Interviewer: The starting design is a nanobody against an HTH merR-type domain-containing protein from Micromonosporaceae.

Target: MTERTLTVGEAADRVGLTTYTLRWYEQEGLVAPVGRDTAGRRRYTERDLDWLVLLTRLRRTGMPVRDMRRYAELARQGDRTNPARLALLKAHRDRVLARMAELEEDLTVLNYKINSYGSTSGCDA

Nanobody: QLQLVESGGGLVQAGGSMRLSCAASRNIGDKAKGWHRQAPGKQRELVAKIFIDRINYADSVKGRFTISRDNTKNTVYLQMNSLKVEDTAVYYCAAYNVDYGKDYWGQGTQVTVSS

A model of the two together, with the target as the first chain:
Amino acid sequence: MTERTLTVGEAADRVGLTTYTLRWYEQEGLVAPVGRDTAGRRRYTERDLDWLVLLTRLRRTGMPVRDMRRYAELARQGDRTNPARLALLKAHRDRVLARMAELEEDLTVLNYKINSYGSTSGCDA
Amino acid sequence: QLQLVESGGGLVQAGGSMRLSCAASRNIGDKAKGWHRQAPGKQRELVAKIFIDRINYADSVKGRFTISRDNTKNTVYLQMNSLKVEDTAVYYCAAYNVDYGKDYWGQGTQVTVSS
Repeated sequence: MTERTLTVGEAADRVGLTTYTLRWYEQEGLVAPVGRDTAGRRRYTERDLDWLVLLTRLRRTGMPVRDMRRYAELARQGDRTNPARLALLKAHRDRVLARMAELEEDLTVLNYKINSYGSTSGCDA
Repeated sequence: QLQLVESGGGLVQAGGSMRLSCAASRNIGDKAKGWHRQAPGKQRELVAKIFIDRINYADSVKGRFTISRDNTKNTVYLQMNSLKVEDTAVYYCAAYNVDYGKDYWGQGTQVTVSS
């Protein structure tokens, strides 16, 4: 019957975001318009929270806002856009994998520097 | 097509325990998933839901029921302890696309708690 809804503050707390970030998500078109109470205040459902969690995970992987917006737009169009959403996510996965390889290379350099301090000799210069 | 099949239901005495399982026909790691129940003459209600590390329980089962998942087996579990007669219902497994897609439902499994 009545599904419990949350204020913007409660929603932010539940998903580990700031209210600023939730407002930003709305402004960027990353969420569908959330319901509002009779005073016009935003009311988030548990389904809205699940969506916010997904968005946050995508953002943490470095997904550009432009791609997140396109993903959200496609998602709102329903299952017929599954192939386009898959392609978008695969392209992002490739970028993440490439960045992981770069970090692995950078770690090698960091390890070299760390090791070099354990055998420092000013006389060898 | 994603299919969900519940198992583990049956008859149990009040105060007892029971574990429900829900096998998915493919990976559901990307979906919110969980359990609803419907007692005779009542509306279906959420029992427990899990998505990534976010878990929700109905107030009536909090502290007694535990939802868990094994993504390698595409399975969702509901451990039900300290069962009460009012827990008697058909329990449905559900999986939800969090990106505004279709919801998926199992056929249901009967749980009957006798006094």

How does it sit?

Designer: The structures and binding changes here are all computed, not measured. With each chain numbered sequentially, CDR2 lies along a target helix: binder K49 pairs with target D50, and binder F51 rests on target D50, V53 and L54. CDR3 meets target R47 and W51 and reaches toward Y71, A75, R76 and R85.

Interviewer: What does F51Q do in CDR2?

Designer: It is predicted to destabilize the complex greatly. Phenylalanine covers target V53 and L54, whereas the glutamine variant has no reliable pose. A polar amide probably suits that greasy patch poorly.

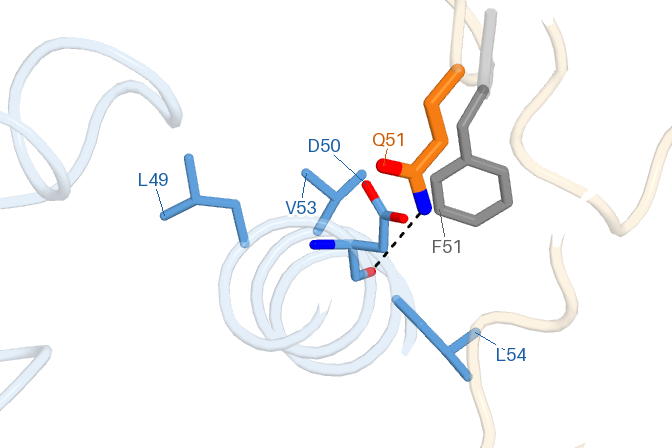
F51Q near target D50, V53 and L54, with the old side chain gray, the new one orange and target residues blue. Only one of the repeated predictions is pictured each time, with dashes for its possible hydrogen bonds; the text counts only contacts that most of the models share.

Interviewer: And D103I, in CDR3?

Designer: Predicted binding is essentially unchanged. Isoleucine trades a salt bridge with target R47 for packing, while the binder's G101 backbone gains a hydrogen bond to that arginine. The bridge seems dispensable, but the starting design stays.

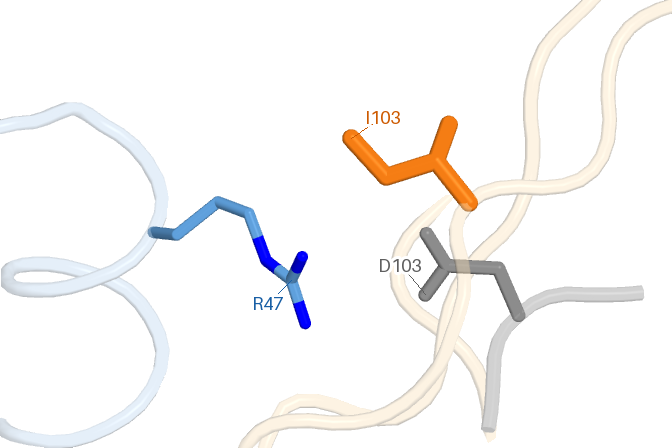
D103I beside target R47.

Interviewer: What about R54K, in CDR2?

Designer: Predicted affinity holds level, so it is not kept. Arginine pairs with target E46 and D50 but sits near the positive R14; lysine simply lies against target V53. Lost attraction and relieved repulsion may cancel.

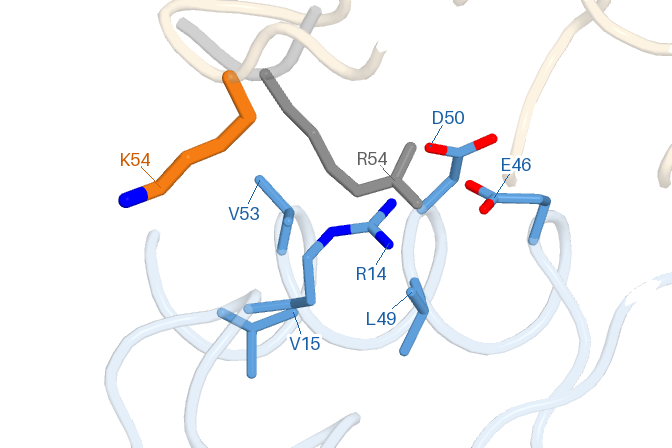
R54K among target R14, E46, D50 and V53.

Interviewer: How does Y96W/Y100L/D103S fare?

Designer: Predicted binding is reduced. The original CDR3 residues touch target R47, W51, A75 and R76. Their replacements cannot be placed with confidence, and no single change can be blamed.

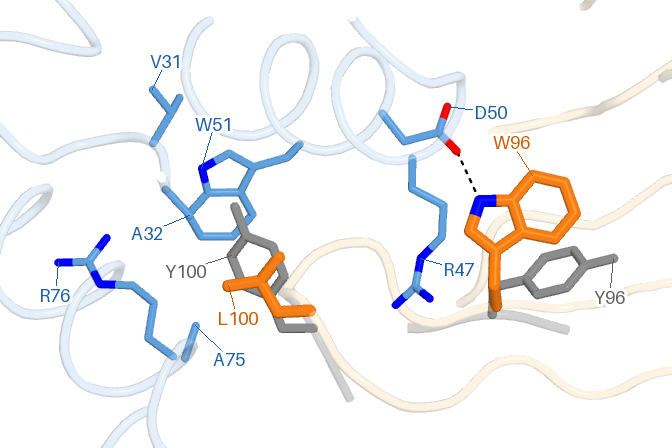
Y100L and Y96W with target R47, W51, A75 and R76.

Interviewer: And Y96E/V98M/K102R?

Designer: Predicted affinity is far lower, and the pose is uncertain. Binder Y96 normally leans on target R47, and binder V98 on target D50 and L54; binder K102 has no steady partner. Glutamate might sit badly near the target's acidic D50.

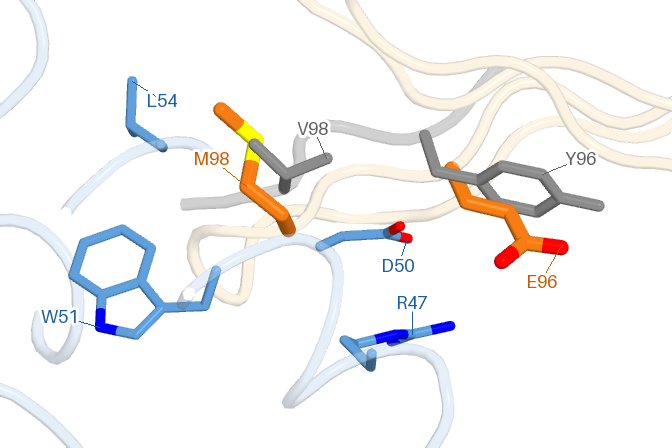
V98M and Y96E with target R47, D50 and L54.

Interviewer: What comes of R54T/D99S/Y100R?

Designer: Predicted binding is about the same, so nothing carries forward. Threonine touches target V53, serine keeps target W51 but loses Y71 and R85, and arginine hydrogen-bonds to the target's R76 backbone. These positions appear adaptable.

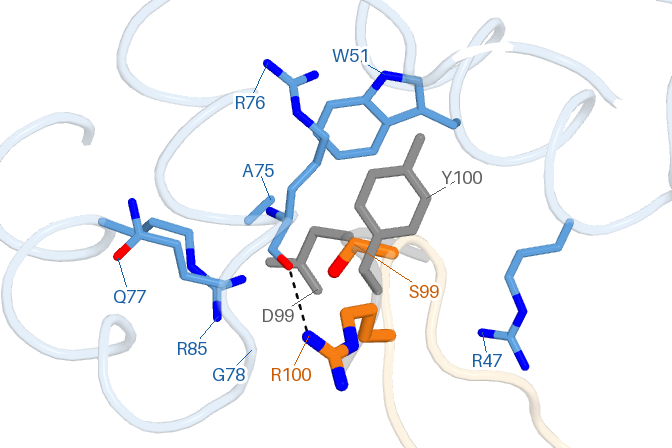
Y100R and D99S near target W51, R76 and R85.

Interviewer: And K49T/D99E/Y100N/D103F?

Designer: This variant is predicted to destabilize the complex severely. It alters three residues that form salt bridges, to target D50, R85 and R47, but without a trustworthy pose the cause stays open.

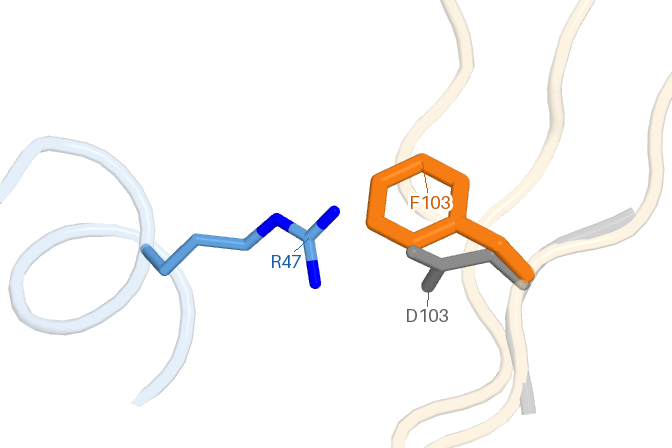
D103F beside target R47, with the variant laid onto the earlier pose.

Interviewer: What about F51V/Y96L/D103F?

Designer: Predicted affinity drops sharply, and no dependable pose emerges. The rings resting on target V53, L54 and R47 become smaller side chains, so hydrophobicity alone may not suffice there.

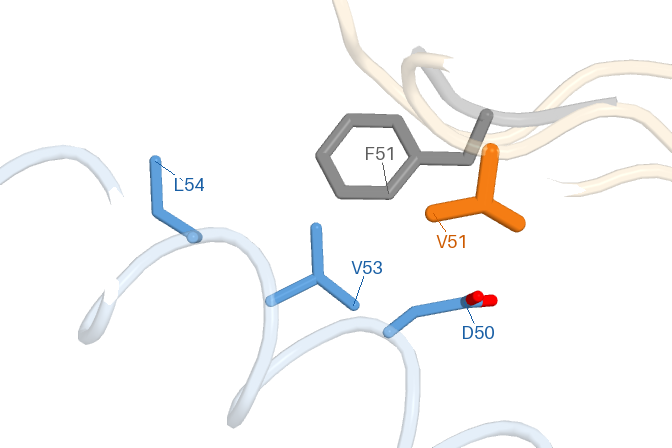
F51V overlaid on the earlier pose, near target D50, V53 and L54.

Interviewer: And I52M/Y96Q/V98H/D99M?

Designer: Predicted binding is reduced. The changes span contacts with target R57, R47, L54 and R85, and the new arrangement is too uncertain to explain the loss.

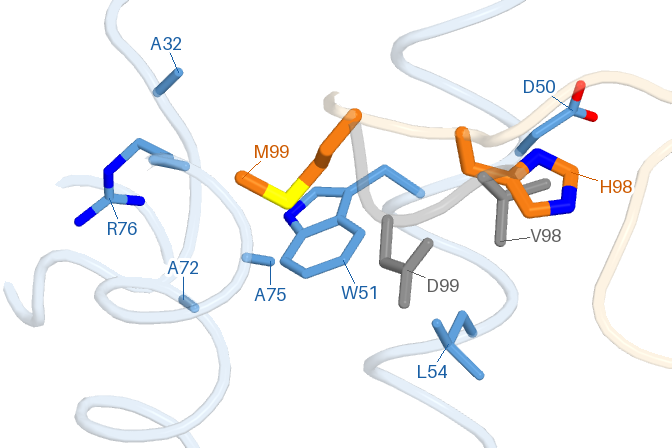
D99M and V98H overlaid on the earlier pose, near target D50, W51 and L54.

Interviewer: What does R54N do?

Designer: It is predicted to stabilize the complex and becomes the running best. Asparagine gives up arginine's salt bridges but hydrogen-bonds to both target R14 and D50, while touching V53. A neutral amide can donate and accept hydrogen bonds, which probably suits a spot between opposite charges. Lysine and threonine make neither bond.

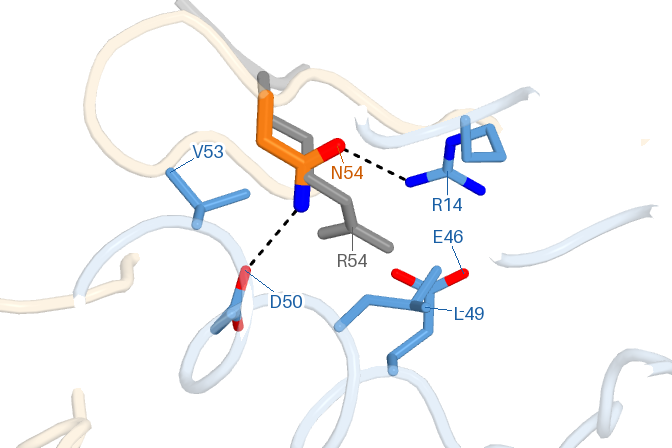
R54N with target R14, D50 and V53.

Interviewer: Building on that, what about F51R/N97E/D99L?

Designer: Predicted affinity is far lower. Arginine pairs with target E46 and D50 but approaches R14, the pose shifts, and binder N54 loses its two earlier hydrogen bonds. Leucine also forfeits the bonds to target Y71 and R85. New salt bridges need not repay what they displace.

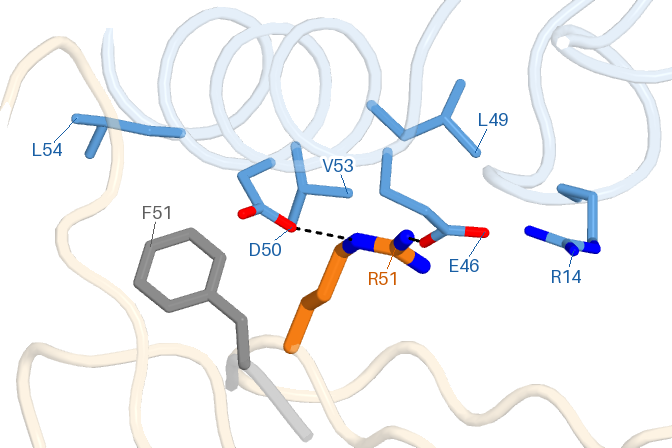
F51R among target R14, E46, D50 and V53.

Interviewer: And I52H/V98R/D99V?

Designer: Predicted binding is greatly reduced, with no settled pose. In the running best, binder I52 lies against target V53 and R57, and binder V98 against target D50, W51 and L54. Larger polar groups may fit poorly there.

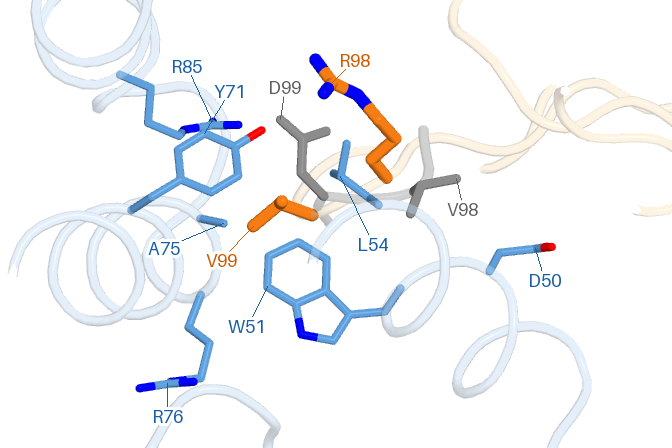
D99V and V98R laid onto the earlier pose, near target W51, L54, Y71 and R85.

Interviewer: How about F51L alone?

Designer: Predicted affinity is lower. Leucine still touches target D50 and V53 but no longer L54, and binder I52 loses target V53. A broad, flat ring may seat CDR2 better.

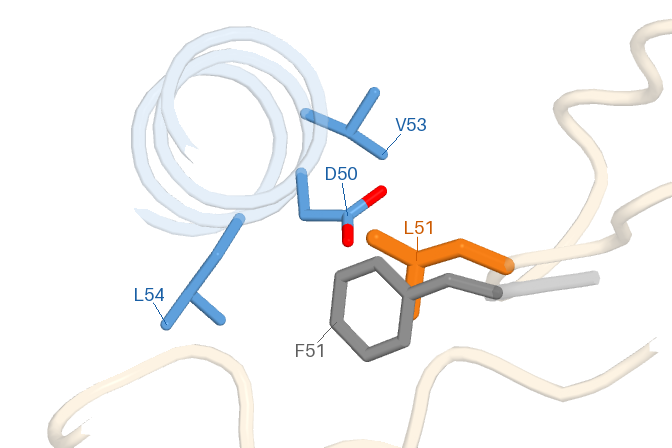
F51L against target D50, V53 and L54.

Interviewer: And A32N/V98L/D99L/G101H?

Designer: Together they are predicted to destabilize the complex markedly. Asparagine, in CDR1, bonds to target D50 and histidine to target R47. However, binder position 99 loses its bonds to target Y71 and R85, binder I52 leaves target V53 and R57, and binder N54 loses target R14. Those losses plausibly outweigh the gains.

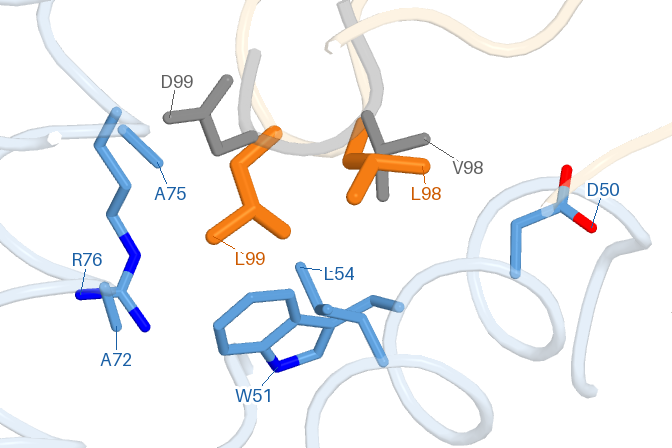
D99L and V98L near target W51, L54 and A75, with the old binder laid onto the new pose.

Interviewer: What happens with F51Y/Y96N/N97Y?

Designer: Predicted binding is reduced. Tyrosine at 51 preserves phenylalanine's contacts, but binder N96 and Y97 only graze target R47. Binder positions 96 and 54 both lose hydrogen bonds to target D50. Removing the Y96 ring is a plausible cause, though not isolated.

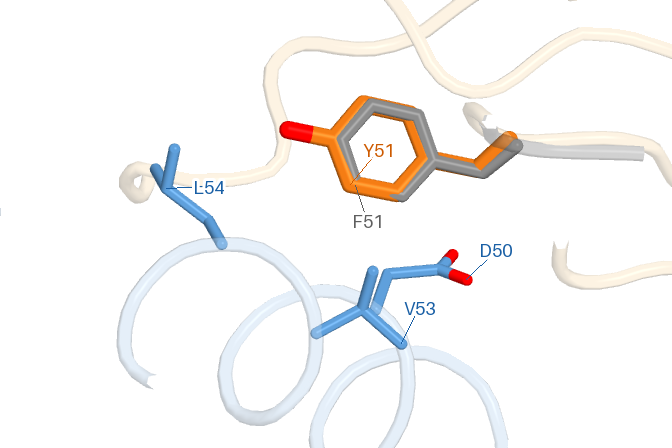
F51Y against target D50, V53 and L54.

Interviewer: And A32S/F51Y/Y100N?

Designer: Predicted affinity is higher, and all three join the running best. Serine hydrogen-bonds to target D50, which alanine hardly reaches. Tyrosine covers target D50 and V53, though not L54, and asparagine exchanges packing on target W51, A75 and R76 for a bond to D79. Small donors seem to suit these acidic residues, but the credit cannot be divided.

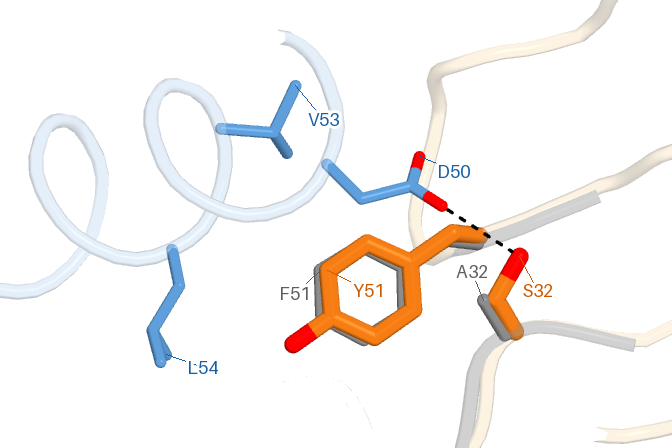
F51Y and A32S with target D50, V53 and L54.

Interviewer: From there, what about Y51I/I52P/Y96F/D99N?

Designer: Predicted binding is sharply reduced, and the binder's placement becomes doubtful. The variant removes the ring over target V53, a hydroxyl near target D50 and the charge facing target R85. Proline might also distort CDR2.

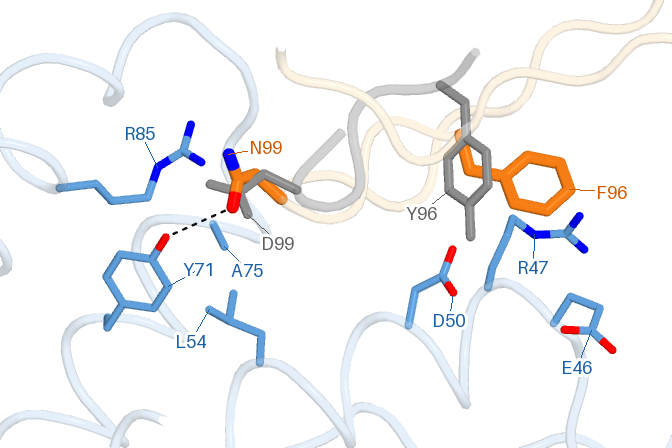
D99N and Y96F with target R47, D50, Y71 and R85.

Interviewer: And S32T/Y96K/D103M?

Designer: Predicted affinity is much lower. Threonine keeps the bond to target D50, but target R47 is nearly abandoned: lysine only brushes it, methionine has no steady contact, and the bond from binder G101 disappears. Losing these together probably costs more than losing the salt bridge alone.

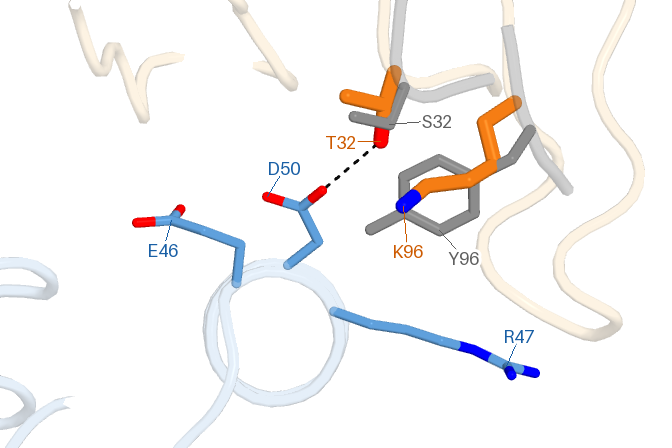
Y96K and S32T near target E46, R47 and D50.

Interviewer: What does N56F/N97D/D99P/G101R do?

Designer: Predicted binding is improved, making this the running best. In CDR2, phenylalanine still lies on target R14 and E46, without asparagine's hydrogen bond. In CDR3, proline leaves target Y71 and R85 for L54, arginine bonds to the backbone of target A75 and R76, and aspartate has no steady partner. Binder N100 also gains a bond to target N82. Proline may shape the loop favorably, though no variant separates these changes.

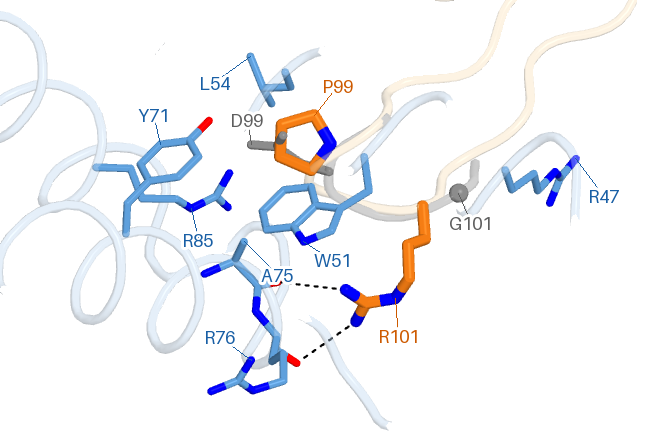
D99P and G101R with target L54, Y71, A75, R76 and R85.

Interviewer: Which design is best overall?

Designer: That one, carrying A32S/F51Y/R54N/N56F/N97D/D99P/Y100N/G101R. Its predicted affinity is far higher than the starting design's, and its interface is modelled with confidence.

Final design: QLQLVESGGGLVQAGGSMRLSCAASRNIGDKSKGWHRQAPGKQRELVAKIYIDNIFYADSVKGRFTISRDNTKNTVYLQMNSLKVEDTAVYYCAAYDVPNRKDYWGQGTQVTVSS

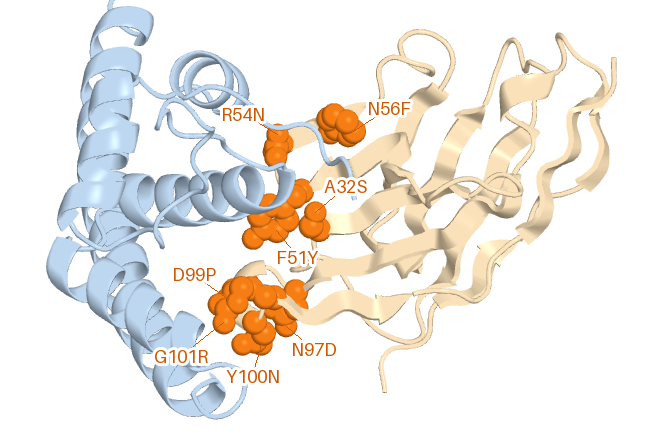
The final complex, with the target pale blue, the binder pale orange and side chains that differ from the start as orange spheres.

Interviewer: So what does this target want from a binder?

Designer: The predictions favor an aromatic ring at binder position 51, over target D50 and V53, and a neutral amide at 54, between target R14 and D50. Single changes support both. Around them, binder S32 and K49 offer target D50 a hydroxyl and a positive charge, binder I52 and D53 hold target R57, and binder F56 covers target R14 and E46.

In CDR3, they favor tyrosine at 96 against target R47 and a compact valine at 98 against target W51. Positions 99 to 101 are more adaptable, with proline, asparagine and arginine a favored combination.

They argue against glutamine or leucine at 51, and probably other nonaromatic residues there. Every variant replacing binder K49, I52, Y96 or V98 also has lower predicted affinity, although always alongside other changes, so keeping those residues is the cautious choice.